# A nanobody against a Frankiaceae carrier domain

The target is a carrier domain-containing protein from Frankiaceae, and the sequence used may be one domain of it.

Target sequence: MSQQVEDIEIFIIDIVSQRLEVPVEEIPSDAAIGSFGIDSFGAVEIAVALKNTYDVLFVAGEIGVDFTIADIAELAVEKLAQPVDVGA

Starting nanobody: QVQLQESGGGLVQAGGSLRLSCAASGYTVSDLRNGWYRQAPGKEREFVAAIFRSGSTLYADSVKGRFTISRDNAKNTVYLQMNSLKPEDTAVYYCAALDFDEGLLIYWGQGTQVTVSS

Structure prediction before any mutation:
């Protein structure tokens, strides 16, 4: 996992920790955000925080409550990164 | 070595259906993010659908409700079920696997032509 993905995961975990008032250690990166209390409004808050810090733009509703923090971080990196294409 | 091989493209009338397959080798399809992209003549390649490692899915607005991405781990294959096809869906469809281990590395298939006639 790239440093960029890991950095964004940590950032999202901090947002979720503050919103839910739980320690960062209790926030799984591999479970759906809806499963530990983030609703659609919380998903918007995460998207706004990512826009403000990383200048990543999400389409409305793009981040579903069925997404994991890892999914969101990977999607953010996909929007930010210059990919290395193989096999095209 | 990661390889992706698309199949299932062809000519279909508007309103019809096609199912694209992407046979993967060199990795397990649940270990990477997989997706479908398409490129119409004179246009840039655009996102169609993704299935994340978690199994969550994402669709471009233009295909929501008509297309379904899925995977079969036993066959190591990713699918795109395309229903209610429109002439604007005409494009070369590419399967992709995205690896985030060290930056972003995208493995592409060779593409399969889908042509939707009115």
């Amino acid at each position: 996992m790239s440093q960029q993905v890991e950095d964004i995961e940590i950032f999202i975990i901090d947002i979720v920790s503050q919103r839910l008032e739980v320690p960062v250690e209790e926030i799984p990166s591999d479970a759906a955000i809806g499963s530990f209390g983030i609703d659609s409004f919380g998903a918007v808050e995460i998207a706004v925080a990512l826009k403000n810090t990383y200048d990543v733009l999400f389409v409305a509703g793009e981040i579903g409550v069925d997404f994991t923090i890892a999914d969101i971080a990977e999607l953010a990196v996909e929007k930010l990164a210059q990919p290395v294409d193989v096999g095209a | 070595q990661v390889q992706l091989q698309e199949s299932g493209g062809g000519l279909v009338q508007a309103g019809g259906s096609l199912r694209l397959s992407c046979a993967a080798s060199g990795y397990t399809v649940s270990d990477l993010r997989n997706g479908w992209y398409r490129q119409a003549p004179g246009k840039e390649r655009e996102f169609v659908a993704a299935i994340f490692r978690s199994g969550s899915t994402l669709y471009a607005d233009s295909v929501k409700g008509r297309f379904t991405i899925s995977r079969d781990n036993a066959k190591n294959t990713v699918y795109l079920q395309m229903n209610s096809l429109k002439p604007e869906d005409t494009a070369v469809y590419y399967c992709a696997a995205l690896d985030f281990d060290e930056g972003l590395l995208i493995y592409w298939g060779q593409g399969t032509q889908v042509t939707v006639s009115s």

The site centers on an acidic target helix bearing D71, E74, L75 and E78, flanked by the loop around F67 and both ends of the chain. In the starting nanobody, CDR2 lies against that helix and loop, R33 of CDR1 forms a salt bridge with target E78, and CDR3 reaches the target's N-terminus and runs along its C-terminal tail.

Structures and binding outcomes here are all predictions, with no experimental affinity data behind them. Each candidate mutates the running best, which is initially the starting nanobody. Nanobody numbering is sequential along the chain and follows no antibody scheme.

## CDR2 and CDR3 at the acidic helix

The first candidate is S56->G, at a CDR2 serine that hydrogen-bonds to the backbone of target D66 and rests against F67. Taken on its own, the mutation appears to strongly disfavor predicted binding. The model finds no reliable placement for the nanobody. Glycine removes the side chain and loosens the backbone, either of which could unsettle this turn.

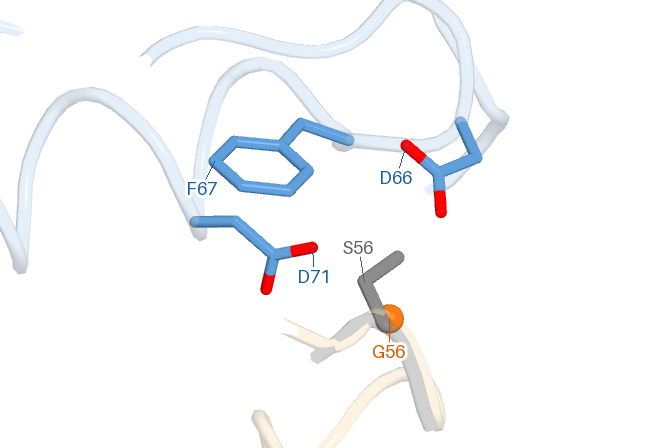
S56->G beside target D66, F67 and D71, with the old side chain in gray, the new residue in orange and target residues in blue. Throughout, dashed lines are the polar contacts of just the one model drawn; a bond that most other predictions lack is treated as absent in the text.

In S54->T/T57->L/D101->S, binder S54 starts with a hydrogen bond to target D71, and T57 only grazes target D66 and F67. Binder D101 hydrogen-bonds to the backbone of target M1 and S2. If these mutations are made, the nanobody is predicted to bind better, and this becomes the running best.

Binder T54 keeps the hydrogen bond and adds packing against target T68 and D71, while L57 and S101 make little contact. The binder loses Y37's hydrogen bond to target E78, S56's to target D66, and F52's contact with target F67. The added methyl at 54 may help, as may shedding a negative charge near an acidic target, but the contributions cannot be separated.

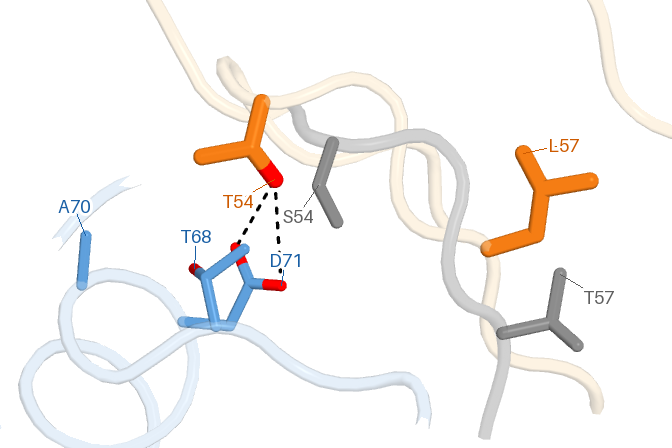
S54->T and T57->L, with target T68, A70 and D71.

L98->D changes a CDR3 leucine that sits at the edge of contact with target E78. Relative to the running best, it makes the nanobody a much poorer predicted binder, with no dependable pose. A carboxylate beside E78 would likely be repelled, and the leucine may also support CDR3's shape.

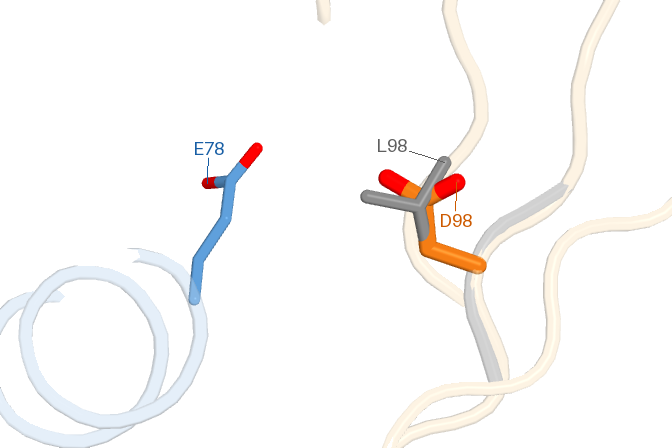
L98->D near target E78, overlaid on the earlier design's pose.

F52->Y/T54->Y alters two CDR2 positions. Binder F52 lies against target D71 and L75, while T54 touches target T68 and hydrogen-bonds to D71. The pair is predicted to be favorable for binding and is carried forward.

Binder Y52 keeps the ring contacts, extends them to target E74 and hydrogen-bonds to E78. Binder Y54 spreads across target D30, T68, A70 and D71, with a backbone hydrogen bond to D71. The backbones of binder R53 and G55 now bond to that aspartate too. Tyrosine plausibly suits this surface because it combines a broad ring with a hydroxyl that can pair with an acid.

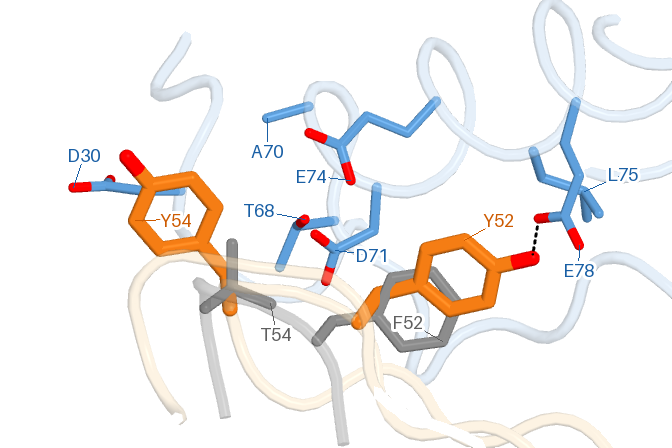
F52->Y and T54->Y, with target D30, T68, A70, D71, E74, L75 and E78.

The candidate Y52->G/L98->I replaces the tyrosine spanning target D71, E74, L75 and E78, along with the leucine that now rests on E78. Carrying both, the nanobody is predicted to bind far worse than the running best, and its placement becomes uncertain. Losing the whole ring is a likely cause, though isoleucine at 98 may contribute.

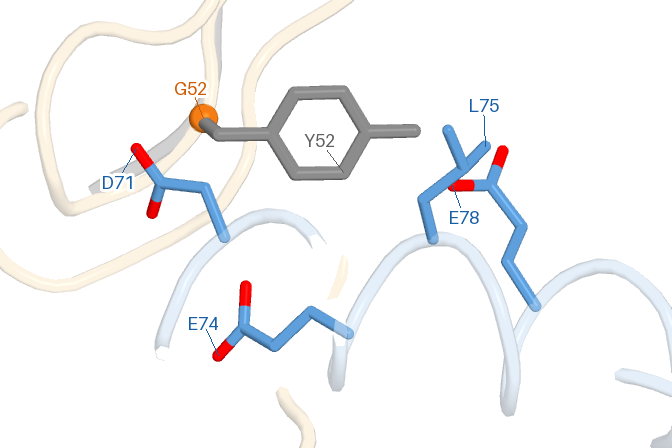
Y52->G with target D71, E74, L75 and E78, overlaid on the earlier design's pose.

## The target's tail and the helix face

I106->A shortens a CDR3 residue whose side chain contacts target P83 and D85 and whose backbone hydrogen-bonds to the backbone of V84 and V86. On its own, the mutation appears to favor predicted binding, and it joins the running best. Alanine keeps both backbone pairings and gives up the side-chain contacts. This suggests that the tail is held mainly through its backbone, although the contacts do not explain why the smaller residue does better.

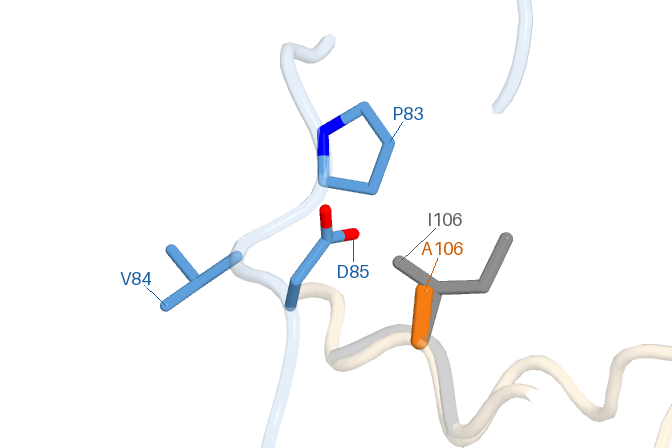
I106->A beside target P83, V84 and D85.

Y54->E/F100->L replaces two aromatics. Binder Y54 covers target D30, T68, A70 and D71, while F100 sits against target V5, E74, V77 and E78 and pairs with the backbone of S2. With these mutations, the nanobody is expected to bind much worse. No convincing complex emerges. Glutamate would put a negative charge near two target aspartates, and leucine may fill the phenylalanine's space poorly; either could be responsible.

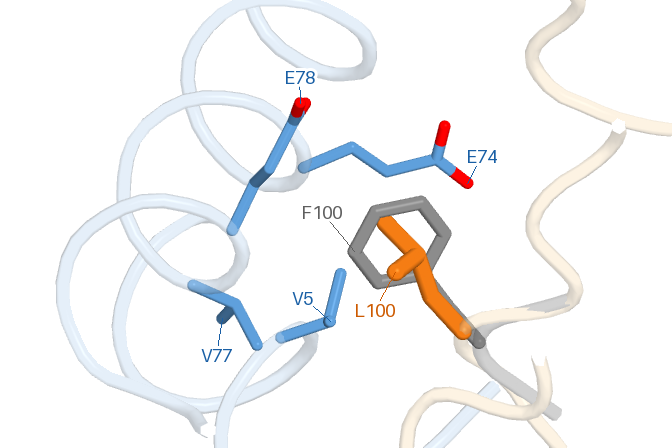
F100->L with target V5, E74, V77 and E78, overlaid on the earlier design's pose.

L98->Y/A106->L enlarges both the leucine against target E78 and the alanine paired with the backbone of target V84 and V86. Compared with the running best, the result is a far poorer predicted binder, without a settled pose. Crowding is possible at either position, but the earlier designs accommodate isoleucine at 106, which casts more suspicion on 98.

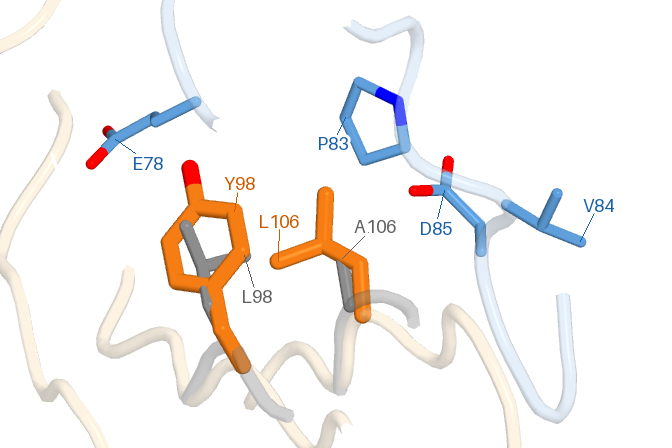
L98->Y and A106->L with target E78, P83, V84 and D85, overlaid on the earlier design's pose.

Y54->S restores the starting residue in place of the ring that covers target D30, T68, A70 and D71. It is predicted to be strongly unfavorable for binding.

The serine hydrogen-bonds to target D71, and binder S56 and S101 gain bonds to the backbone of target D66 and M1, respectively. However, the ring's packing is gone, binder Y52 loses contact with target E74 and L75, and binder R53 loses its backbone bond to D71. This single mutation shows that Y54 matters in the running best, probably both for the surface it covers and for how it seats CDR2.

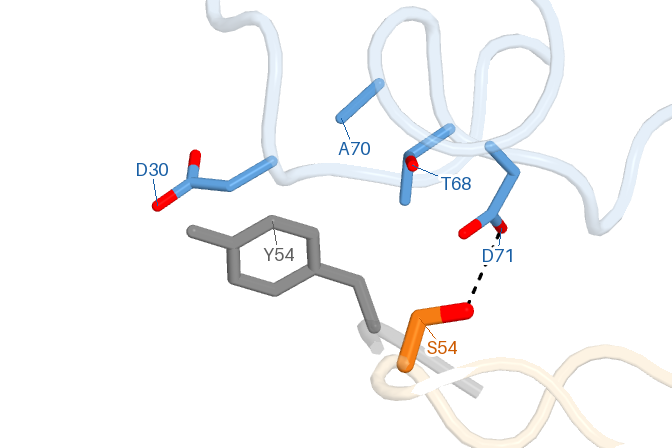
Y54->S with target D30, T68, A70 and D71.

L98->R/A106->I puts a positive charge where leucine touches target E78 and returns isoleucine to the position paired with target V84 and V86. Carrying these mutations, the nanobody is predicted to bind far worse than the running best, and the model cannot place it with confidence. The previous running best holds its pose with I106, so arginine is the likelier cause. A charge complementary to E78 does not seem enough to replace leucine's fit.

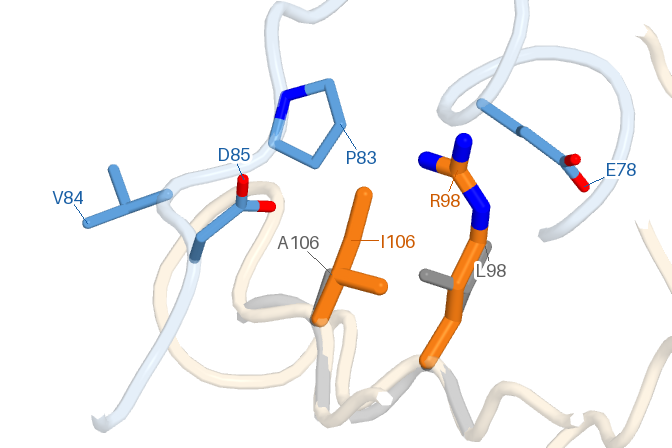
L98->R and A106->I with target E78, P83, V84 and D85, overlaid on the earlier design's pose.

## The CDR loops around target D71 and E78

Y52->I/L57->Y exchanges the tyrosine lying along the target helix and a leucine that only brushes target F67. Together, the mutations appear to strongly disfavor predicted binding, leaving the docking uncertain. Isoleucine has neither the flat ring nor the hydroxyl that meets target E78, which may explain the result, though the new tyrosine at 57 is not tested alone.

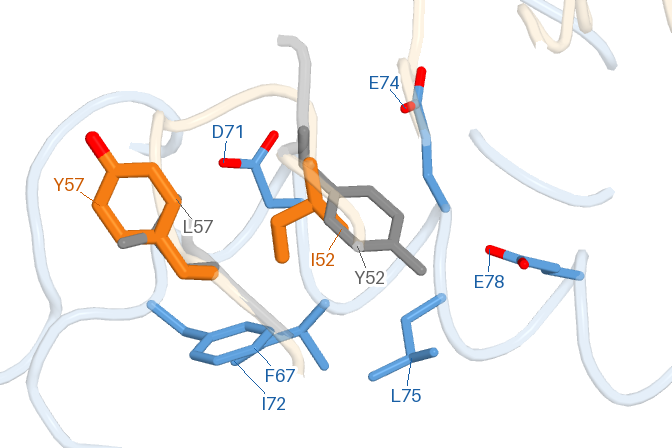
Y52->I and L57->Y with target F67, D71, I72, E74, L75 and E78, overlaid on the earlier design's pose.

Y52->P changes only the residue that contacts target D71, E74 and L75 and hydrogen-bonds to E78. If it is made, the nanobody is predicted to bind much worse. No reliable pose remains. Proline removes those aromatic contacts and may distort the entry to CDR2. Among the residues tried at 52, only phenylalanine and tyrosine occur in designs that keep a pose.

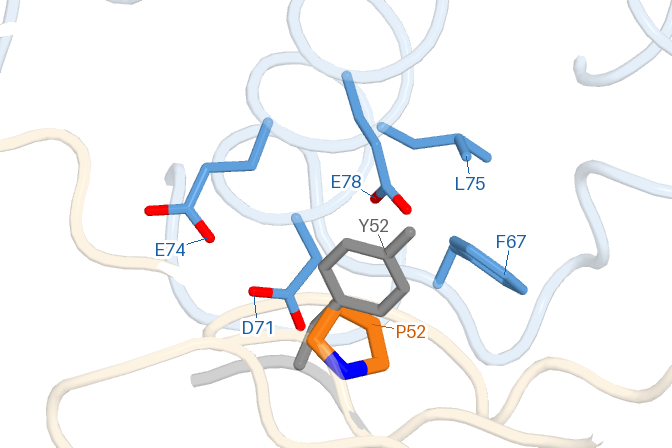
Y52->P with target F67, D71, E74, L75 and E78, overlaid on the earlier design's pose.

R33->P replaces the CDR1 arginine that forms a salt bridge with target E78. Relative to the running best, it makes the nanobody a far poorer predicted binder, with no trustworthy placement. The lost charge pair is a plausible reason, but proline's constraint on the backbone could also account for it.

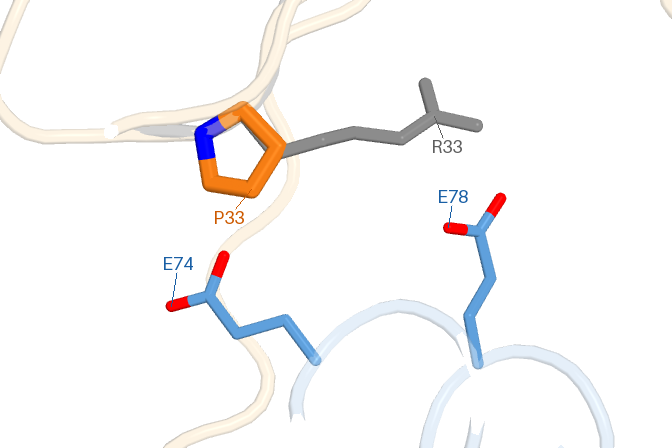
R33->P near target E74 and E78, overlaid on the earlier design's pose.

L98->I/A106->R changes the leucine on target E78 and the alanine whose backbone pairs with target V84 and V86. The combination is predicted to be strongly unfavorable for binding, and the complex is poorly defined. Arginine may be too bulky beside the tail, or isoleucine's branching may disturb CDR3. Every replacement of binder L98 so far comes with a lost pose, though only aspartate is tested alone.

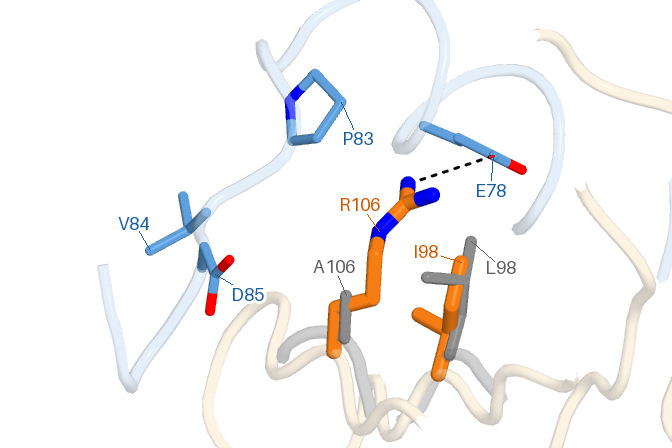
L98->I and A106->R with target E78, P83, V84 and D85.

G55->F/L57->V/G103->D alters three binder residues that currently make only slight contact, with target D71, F67 and S2, respectively. Carrying all three, the nanobody is expected to bind much worse than the running best.

Binder F55 and V57 remain marginal, and D103 makes no lasting contact. Along the tail, binder L104 loses its packing on target A81, and binder W108 loses its hydrogen bond to target D85. The glycines may allow turns that other residues strain, and the added negative charge may also hurt, but the contacts do not single out a cause.

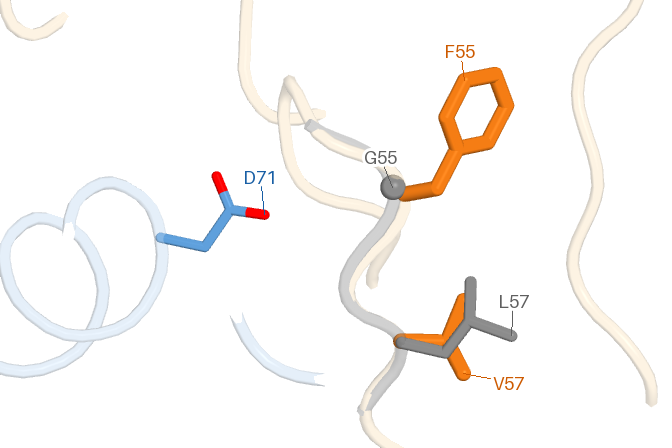
G55->F and L57->V near target D71.

R53->I/S56->Y/L105->Y spans both sides of the interface. Binder R53 forms a salt bridge with target E74 and a backbone hydrogen bond to D71. Binder S56 now rests on target F67 and hydrogen-bonds to D71 and the backbone of T68, while binder L105 lies against target V84 and V86.

As a set, these mutations appear to strongly disfavor predicted binding, and the model settles on no pose. Isoleucine cannot keep the salt bridge, and tyrosine may not fit the serine's space, though no mutation is isolated. With the earlier glycine result, this suggests that position 56 suits a small polar side chain.

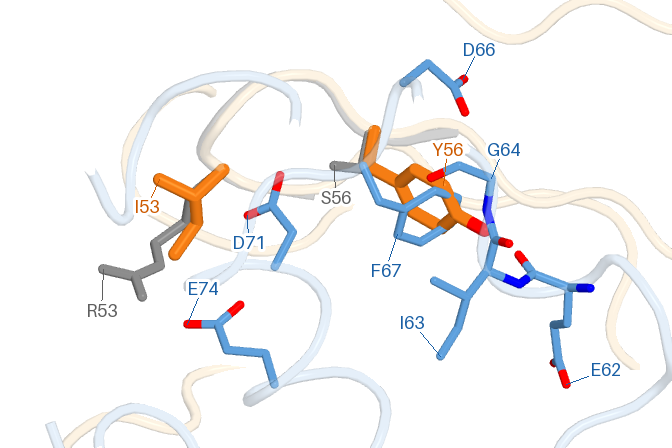
R53->I and S56->Y with target E62, D66, F67, D71 and E74, overlaid on the earlier design's pose.

## The interface as a whole

The best design overall is the candidate that adds I106->A. Relative to the start, it carries F52->Y/S54->Y/T57->L/D101->S/I106->A. It is predicted to bind far better than the starting nanobody, and its interface is modelled with confidence.

Best design: QVQLQESGGGLVQAGGSLRLSCAASGYTVSDLRNGWYRQAPGKEREFVAAIYRYGSLLYADSVKGRFTISRDNAKNTVYLQMNSLKPEDTAVYYCAALDFSEGLLAYWGQGTQVTVSS

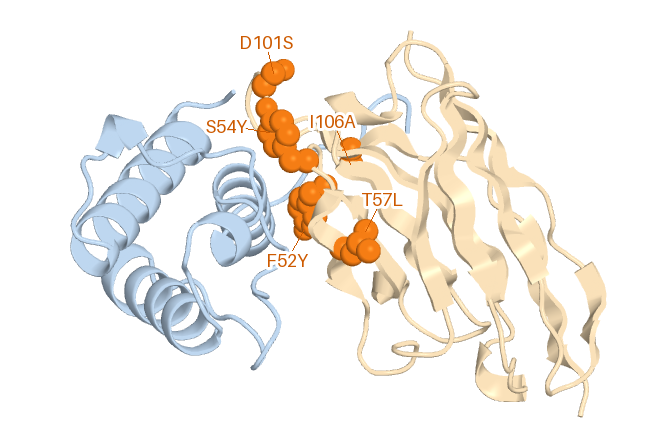
The whole complex, with the target in pale blue, the nanobody in pale orange and side chains that differ from the start as orange spheres.

Along the target's acidic helix, the predictions favor aromatic rings backed by positive charges. Binder Y52 lies along the helix and bonds to target E78, Y54 covers the patch around target T68 and A70, and F100 sits by target V5 and V77. Binder R33 and R53 pair with target E78 and E74, while a small serine at 56 and the CDR2 backbone bond to target D71. Binder position 98 appears to need leucine despite its modest contact. The evidence for F100 and R53 rests on their contacts and on combined mutations only.

At the target's tail, the predictions favor backbone pairing through binder positions 104 and 106, with a small alanine at 106. Binder L104, L105, Y107 and W108 supply the surrounding packing.

The predictions argue against removing the rings at binder positions 52 and 54, replacing L98, or putting proline at 33 or 52 and glycine at 56. More tentatively, they also discourage adding acidic side chains near the target's carboxylates, placing bulky residues at 56 or 106, and replacing the loop glycines at 55 and 103.